# Side-chain edits in a minibinder against leucine–tRNA ligase

A surface that mixes charge with hydrocarbon poses a chemical problem: a binder must cover its nonpolar groups without stranding polar ones away from water. The site considered here, on leucine–tRNA ligase from Bacillota, is such a surface. It consists mostly of β-strands, where lysines and asparagines lie among valine, isoleucine and leucine side chains.

Target sequence: MLGHEGTVSYEAWPTYDEAKLVSDTITIIAKVNGKLRARIDVRAGSSKEDMLEIAMAHENVQNFISGKEIVKTIAVPGKLVNIVVK

Starting binder, 77 residues: SNVTVRDADRVFDRILRRIVRLADRLGSDDPRVQSAYVRESVIRDRLDFIADAYERAGRPVPERILRRIIREVRAVV

In silico complex, binder last:
């Protein structure tokens, strides 16, 4: 049975996706109570809501929010998100 | 009394709360509010970098450095 090692995976993931990510993405800082908890990649021009959603989903951000009340969320476009908890 | 990293952390928490109150009055999108968050963030990052370096060295952060950082963050608001 010769046809079979299915070795036709002929190259790496499409490089155009990586090039697009590099050209279209920025790294922003996600903070909890002013302390750096994650660096997250977002598309350039992402809304404040999108930045917050990605920050809130980050495992390390969740480690410092869990069990606390969110007092305020502040997003500075293209730079940072700060989640203030008590 | 000596100034510690923990004392500086408490000041940063207080200043952040004052920025939150400013945002409540002016709106989170107000340029003064956004500028205050950015300035506070830069100063916090410097504290955290310095504190980490001294922790790795097994030494306390010099009090004069902490007092300067505290003075800078107090000027944010």
């Amino acid at each position: 049975m010769l046809g079979h090692e299915g070795t036709v995976s002929y190259e790496a993931w499409p490089t155009y996706d990586e090039a697009k990510l590099v050209s279209d993405t920025i790294t922003i800082i996600a903070k909890v109570n002013g302390k750096l908890r994650a660096r997250i990649d977002v598309r350039a021009g992402s809304s404040k809501e999108d930045m917050l959603e990605i920050a809130m989903a980050h495992e390390n951000v969740q480690n410092f929010i869990s069990g606390k009340e969110i007092v305020k969320t502040i997003a500075v476009p293209g730079k940072l998100v700060n989640i203030v908890v008590k | 009394s000596n100034v510690t990293v923990r004392d500086a952390d408490r000041v940063f928490d207080r200043i952040l709360r004052r920025i939150v109150r400013l945002a409540d009055r002016l709106g989170s999108d107000d340029p003064r509010v956004q500028s205050a968050y950015v300035r506070e963030s830069v100063i916090r990052d410097r504290l955290d970098f310095i504190a980490d370096a001294y922790e790795r060295a097994g030494r306390p952060v010099p009090e004069r450095i902490l007092r300067r950082i505290i003075r800078e963050v107090r000027a944010v608001v």

None of these binders has been made or assayed, and all structures and outcomes are computed. The binder meets the site with its first two helices and the loop between them. Each step edits the best design so far, called the parent, and is compared with it. Edited positions always belong to the binder.

## Phenylalanine in place of Leu16, arginine in place of Ala23

With phenylalanine in place of Leu16 and arginine in place of Ala23, the design scores below the parent. In the first helix, Leu16 rests against target Asn33 and Val84, while Ala23 only grazes target Lys72 and Ile74. The variant has no reliable placement. Added bulk or positive charge near a lysine could be responsible, but the edits cannot be separated.

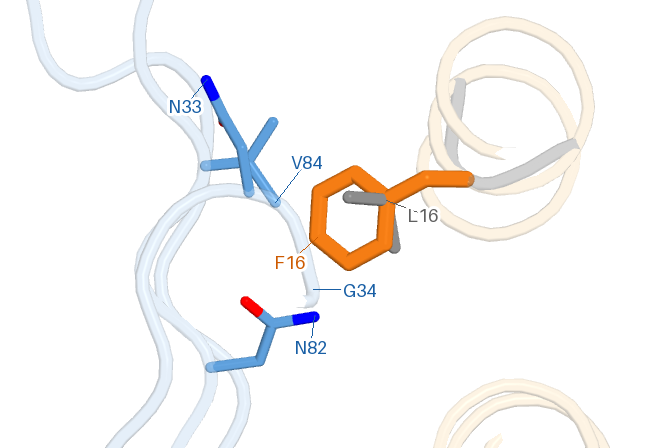
Phenylalanine (orange) in place of Leu16 (gray), overlaid on the parent's pose, with target Asn33, Gly34, Asn82 and Val84 (blue). Only one of the repeated predictions is pictured each time, with dashes for its possible hydrogen bonds; the discussion ignores those that don't recur across predictions.

## Glutamine in place of Arg44

Predicted affinity decreases with glutamine in place of Arg44. This second-helix arginine packs against target Lys35 despite their like charges. Removing the repulsion might seem helpful, yet the complex can no longer be modelled with confidence. The long arginine side chain may contribute more through packing than it costs in charge.

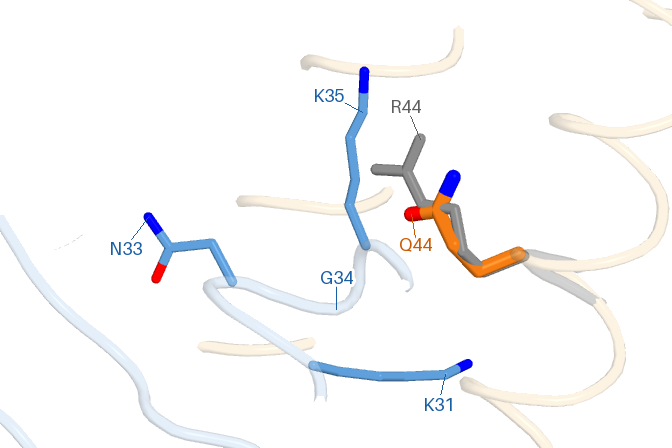
Glutamine in place of Arg44, overlaid on the parent's pose, near target Lys31 and Lys35.

## Asparagine in place of Asp45

Asparagine in place of Asp45 is inferior by the score. The aspartate, in the second helix, forms a salt bridge with target Lys31, and without it the binding geometry is uncertain. Since asparagine has nearly the same shape, the negative charge is probably what matters.

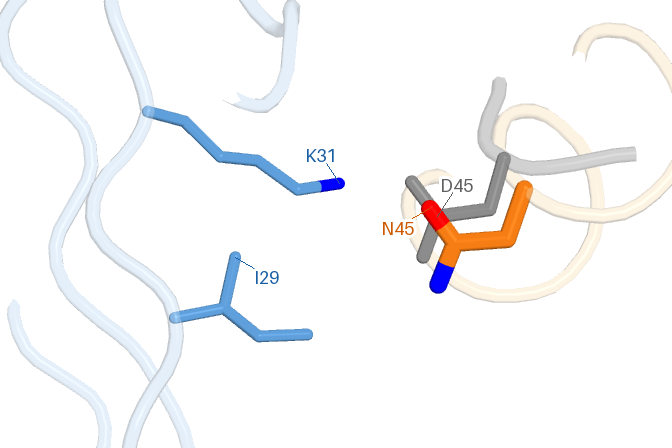
Asparagine in place of Asp45, with target Ile29 and Lys31.

## Leucine in place of Asp13

Leucine in place of Asp13 scores above the parent. The first-helix aspartate scarcely reaches target Asn33, whereas leucine packs against it. A helix-favoring, nonpolar side chain plausibly covers this loop residue better than a carboxylate that has no salt bridge to the target. Leu13 is carried forward.

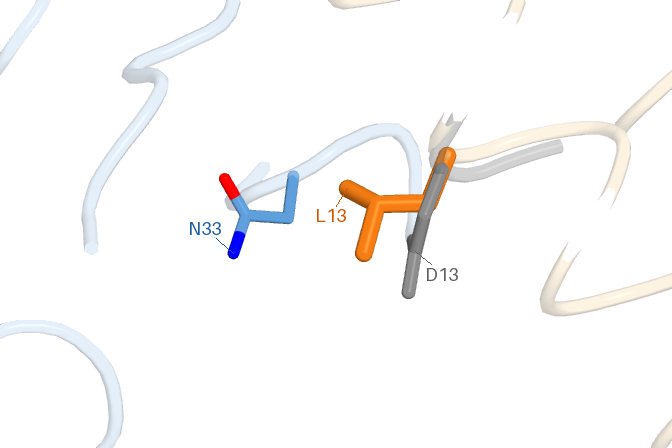
Leucine in place of Asp13, beside target Asn33.

## Tyrosine in place of Asp9

With tyrosine in place of Asp9, predicted affinity decreases sharply. Asp9, early in the first helix, pairs with the charge of target Lys35. The bulky, neutral tyrosine cannot supply that salt bridge, which may explain why no dependable pose emerges.

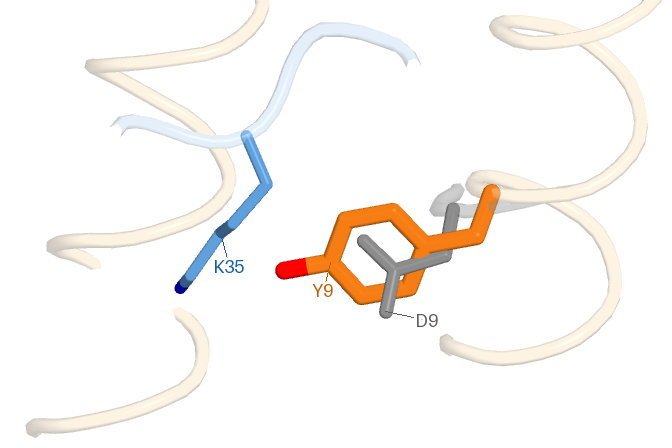
Tyrosine in place of Asp9, beside target Lys35.

## Asparagine in place of Asp24, leucine in place of Val42

Asparagine in place of Asp24, together with leucine in place of Val42, is superior by the score. At position 24, in the first helix, a salt bridge to target Lys72 becomes a hydrogen bond. Position 42 makes no lasting target contact with either side chain, although leucine may stabilize the second helix. The contacts do not explain the gain, but this charge pair is evidently dispensable here. Both edits are kept.

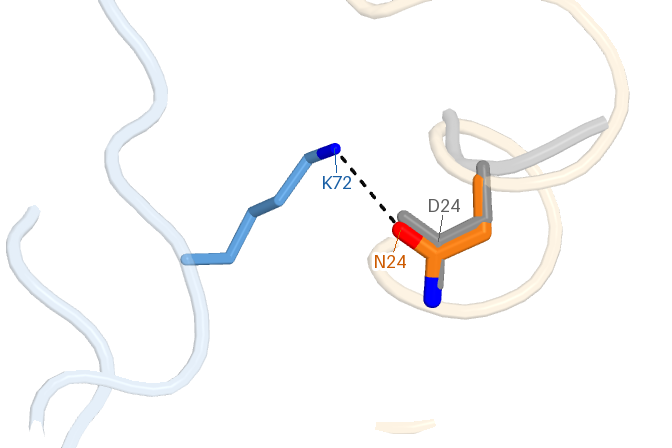
Asparagine in place of Asp24, beside target Lys72.

## Glutamine in place of Asp29

Glutamine in place of Asp29 scores far below the parent. From the connecting loop, the aspartate forms a salt bridge with Lys48 on a target helix. The variant cannot be placed reliably, suggesting that this charge pair anchors the loop, or that aspartate helps to shape it.

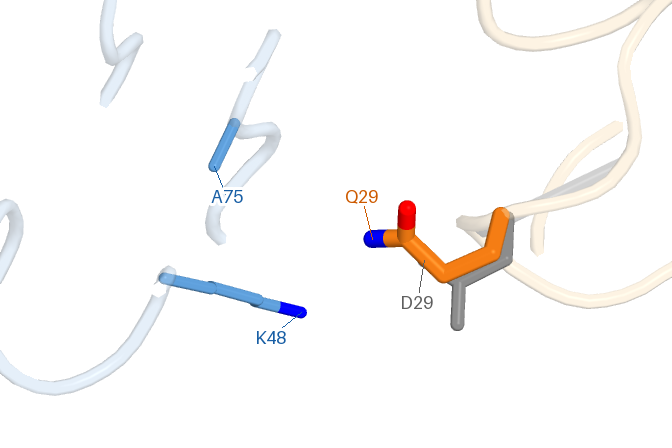
Glutamine in place of Asp29, with target Lys48 and Ala75.

## Leucine in place of Tyr37

Predicted affinity increases greatly with leucine in place of Tyr37. In the parent, this second-helix tyrosine lies against target Ile74, Val76, Leu80 and Asn82, and hydrogen-bonds to the side chain and backbone of the last. Leucine gives up the hydrogen bonding but packs against the same residues. A compact aliphatic group probably fits this largely nonpolar patch better than a rigid phenol. Leu37 enters the parent.

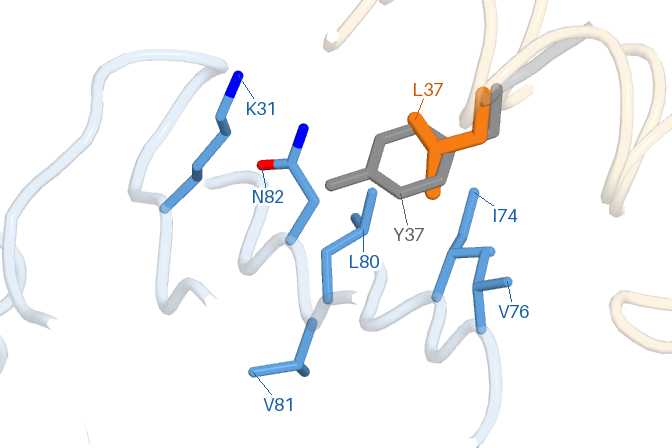
Leucine in place of Tyr37, among target Lys31, Ile74, Val76, Leu80 and Asn82.

## Histidine in place of Gln34 and of Glu40

The design with histidine in place of both Gln34 and Glu40, in the second helix, scores above the parent. Like the glutamine, His34 hydrogen-bonds to the backbone of target Ala75 and packs against target Val76. His40 brushes target Gly34, where glutamate had no persistent contact. New packing also appears between binder Val33 and target Ile74, and between binder Ser41 and target Lys31. The helix may sit more closely, though neither edit can be credited alone. Both are retained.

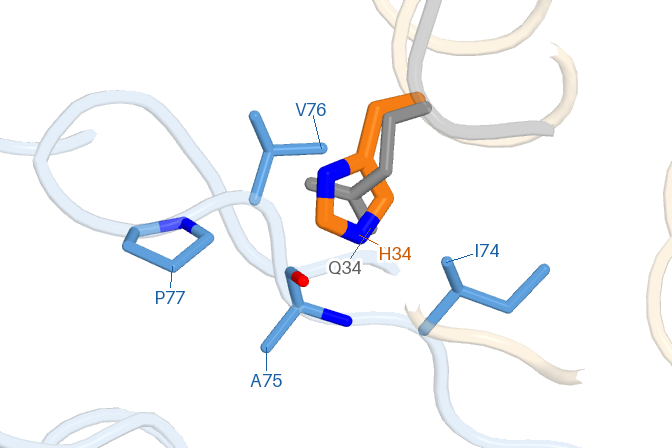
Histidine in place of Gln34, with target Ile74, Ala75, Val76 and Pro77.

## Glutamine in place of Leu16

Glutamine in place of Leu16 scores about level with the parent. It preserves the packing on target Asn33 and Val84, and adds hydrogen bonds to target Asn33, Asn82 and the Gly34 backbone. However, binder Leu13 loses its contact with target Asn33, and the new bonds may merely repay the cost of taking an amide out of water. The parent keeps leucine.

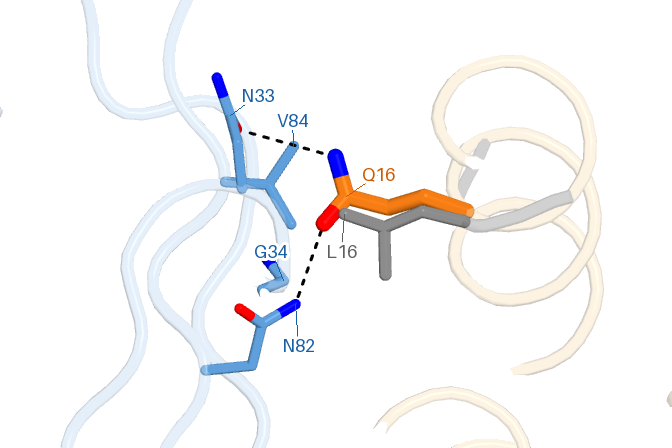
Glutamine in place of Leu16, with target Asn33, Gly34, Asn82 and Val84.

## Histidine in place of Leu16

Histidine in place of Leu16 is inferior by the score. The ring packs on target Asn33 and Gly34 and hydrogen-bonds to Asn82 and the Gly34 backbone, but leaves target Val84. Binder Ala23 and Ser28 gain contacts with target Lys72 and Thr73, respectively, while binder Leu13, Ser41 and Arg44 each lose an interaction. The ring seems to be accommodated at its neighbors' expense.

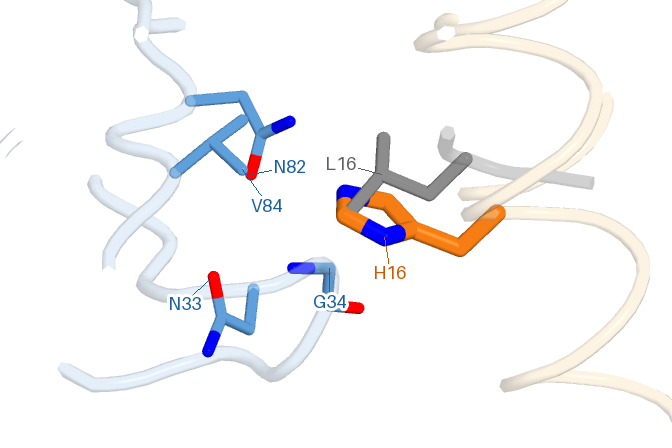
Histidine in place of Leu16, with target Asn33, Gly34, Asn82 and Val84.

## Glutamine in place of Ser28, phenylalanine in place of His34

Glutamine in place of Ser28, combined with phenylalanine in place of His34, decreases predicted affinity steeply. The loop serine lightly touches target Lys72, Thr73 and Ile74, and His34 bonds to the target Ala75 backbone. No trustworthy pose remains. Phenylalanine's side chain cannot form that hydrogen bond, and glutamine may crowd the loop; either could be the cause.

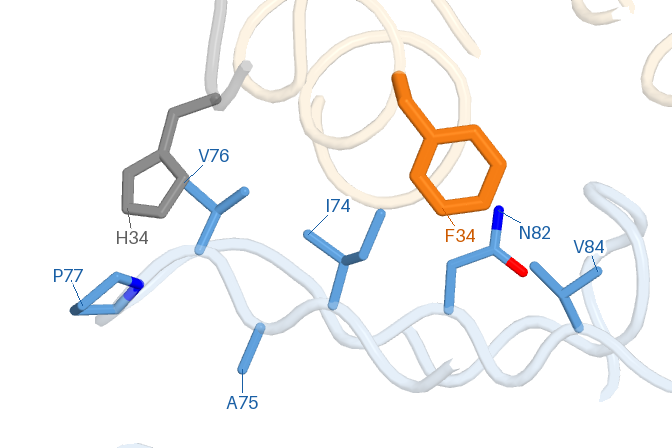
Phenylalanine in place of His34, overlaid on the parent's pose, near target Ala75 and Val76.

## Valine in place of Leu13 and of Ser41

With valine in place of both Leu13 and Ser41, the design is far inferior by the score. The binder adopts a different pose. Val13 lacks leucine's contact with target Asn33, and Val41 packs on target Leu80 and Asn82, abandoning serine's hydrogen bonds and packing with target Lys31. Both losses could contribute, as could valine's modest helix propensity.

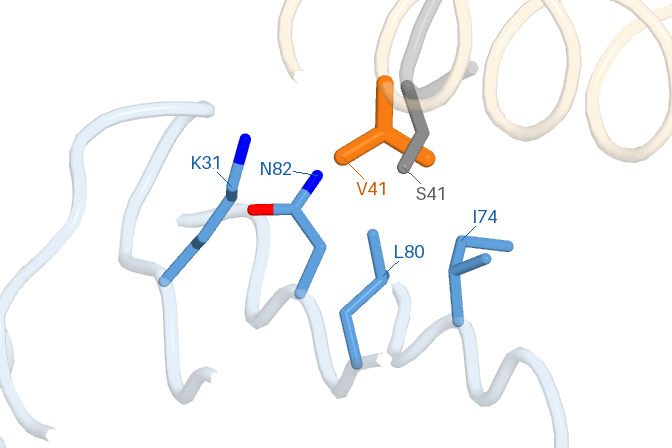
Valine in place of Ser41, with the parent overlaid on the new pose, among target Lys31, Ile74, Leu80 and Asn82.

## Isoleucine in place of Val20, tyrosine in place of Asp48

Isoleucine in place of Val20 and tyrosine in place of Asp48 together score far below the parent. Ile20, in the first helix, keeps valine's packing on target Lys72 and Val84 and also reaches Ile74. Tyr48, in the second, loses aspartate's glancing contact with target Lys35. The pose shifts, separating binder Leu13 from target Asn33 and binder Leu16 from target Val84. Extra bulk at position 20 may displace the helix, but the lost charge is also a candidate.

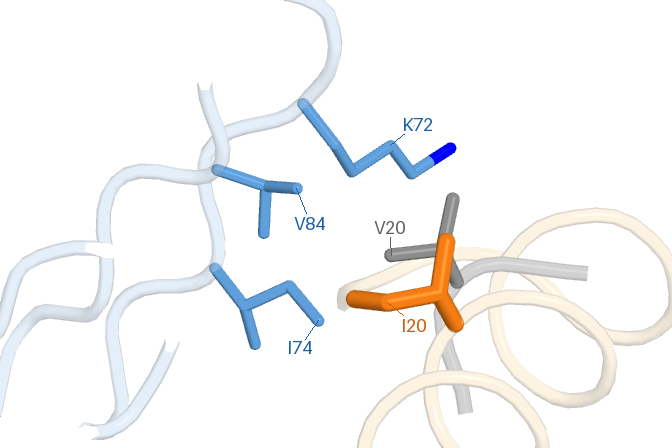
Isoleucine in place of Val20, with target Lys72, Ile74 and Val84.

## Valine in place of Ser28, isoleucine in place of Val38

Predicted affinity decreases markedly with valine in place of Ser28 and isoleucine in place of Val38. In the parent, Val38 packs from the second helix onto target Val76, while Ser28 skims the target strand around Thr73. The variant's placement is uncertain. Both side chains grow, so crowding is plausible at either position.

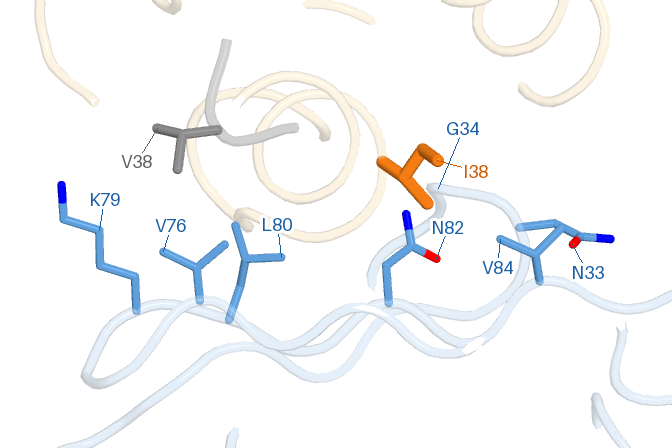
Isoleucine in place of Val38, overlaid on the parent's pose, near target Val76, Lys79 and Leu80.

## Phenylalanine in place of Leu16

Phenylalanine in place of Leu16, now as a single edit, scores below the parent. The ring retains target Asn33 and Val84 and extends to Gly34 and Asn82. Binder Ser28, Leu37 and Val38 gain packing, but binder Leu13, Val20 and Val33 lose theirs on target Asn33, Lys72 and Ile74, respectively. Broader contact at this position apparently disturbs the fit elsewhere.

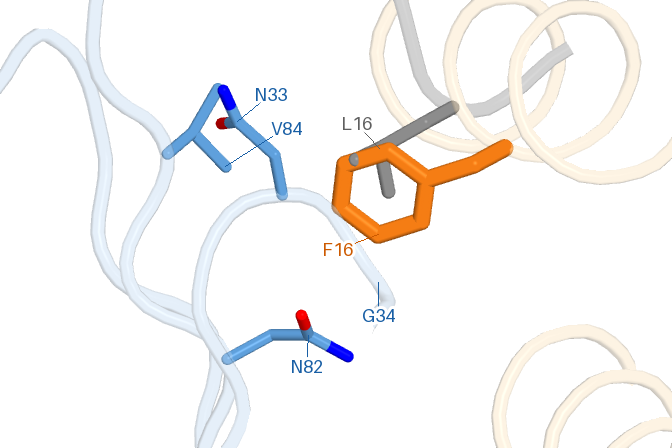
Phenylalanine in place of Leu16, with target Asn33, Gly34, Asn82 and Val84.

## Tyrosine in place of Ser41

Tyrosine in place of Ser41 is greatly inferior by the score. Serine lies close enough to target Lys31 to hydrogen-bond through both its side chain and its backbone, and the tyrosine variant finds no credible pose. Taken with the valine result, this suggests a space suited to a small polar residue.

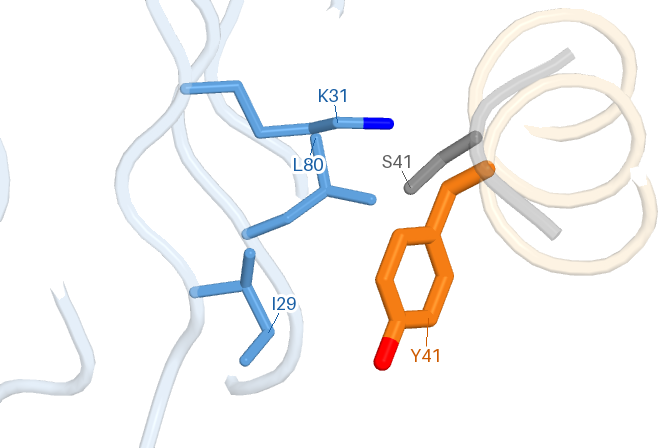
Tyrosine in place of Ser41, with target Ile29, Lys31 and Leu80.

## Tyrosine in place of Leu16

With tyrosine in place of Leu16, the design scores far below the parent. Tyrosine packs on target Asn33, Gly34 and Asn82 and hydrogen-bonds to the latter two, but leaves Val84. Binder Ala23 and Ser28 gain contacts, while binder Leu13 parts from target Asn33 and binder Val20 from target Lys72 and Val84. Every ring tried here fares worse than leucine or glutamine, which suggests that shape matters more than polarity.

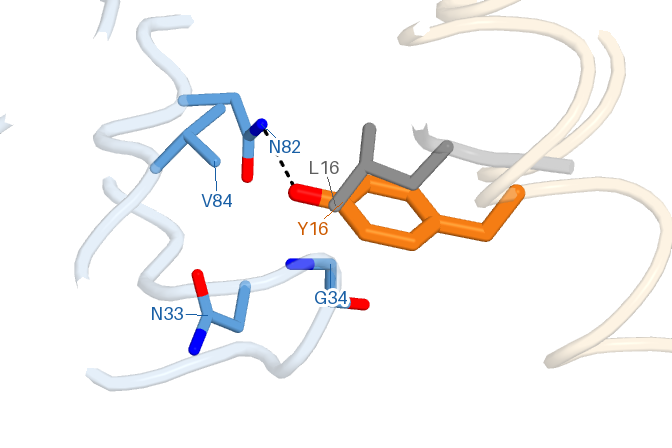
Tyrosine in place of Leu16, with target Asn33, Gly34, Asn82 and Val84.

## The resulting design and the demands of the site

The best design carries Leu13, Asn24, His34, Leu37, His40 and Leu42. It scores far above the starting binder, and its interface is predicted with confidence.

Final sequence: SNVTVRDADRVFLRILRRIVRLANRLGSDDPRVHSALVRHSLIRDRLDFIADAYERAGRPVPERILRRIIREVRAVV

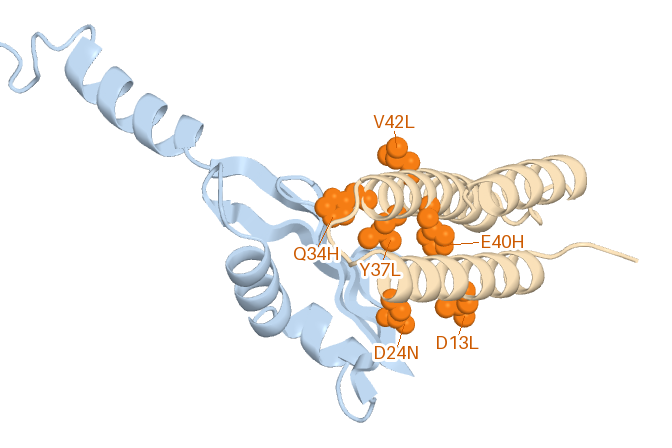
The final complex, with the target in pale blue, the binder in pale orange and the changed side chains as orange spheres.

The predictions favor an aliphatic core on the binder: Leu37 on target Ile74, Leu80 and Asn82, flanked by Val33 and Val38 on target Ile74 and Val76. Along the first helix, they favor Leu13 against target Asn33, and Leu16 and Val20 over target Val84, with glutamine tolerated at position 16.

Around this core, they favor aspartates at binder positions 29 and 45, facing target Lys48 and Lys31. Asp9 is also worth keeping, although its salt bridge to target Lys35 is not evident in the final model. Binder Arg44 packs along that lysine, Ser41 offers a small polar partner to target Lys31, and position 34 suits a hydrogen-bond donor for the target Ala75 backbone. A neutral amide at position 24 suffices for target Lys72.

The predictions disfavor neutralizing those aspartates, replacing Arg44 with glutamine, and placing rings at position 16 or tyrosine at 37 or 41. Larger residues at 20, 28 and 38 are suspect, though tried only in paired edits. On this surface, added hydrogen bonds appear to matter less than side chains that fit without displacing their neighbors.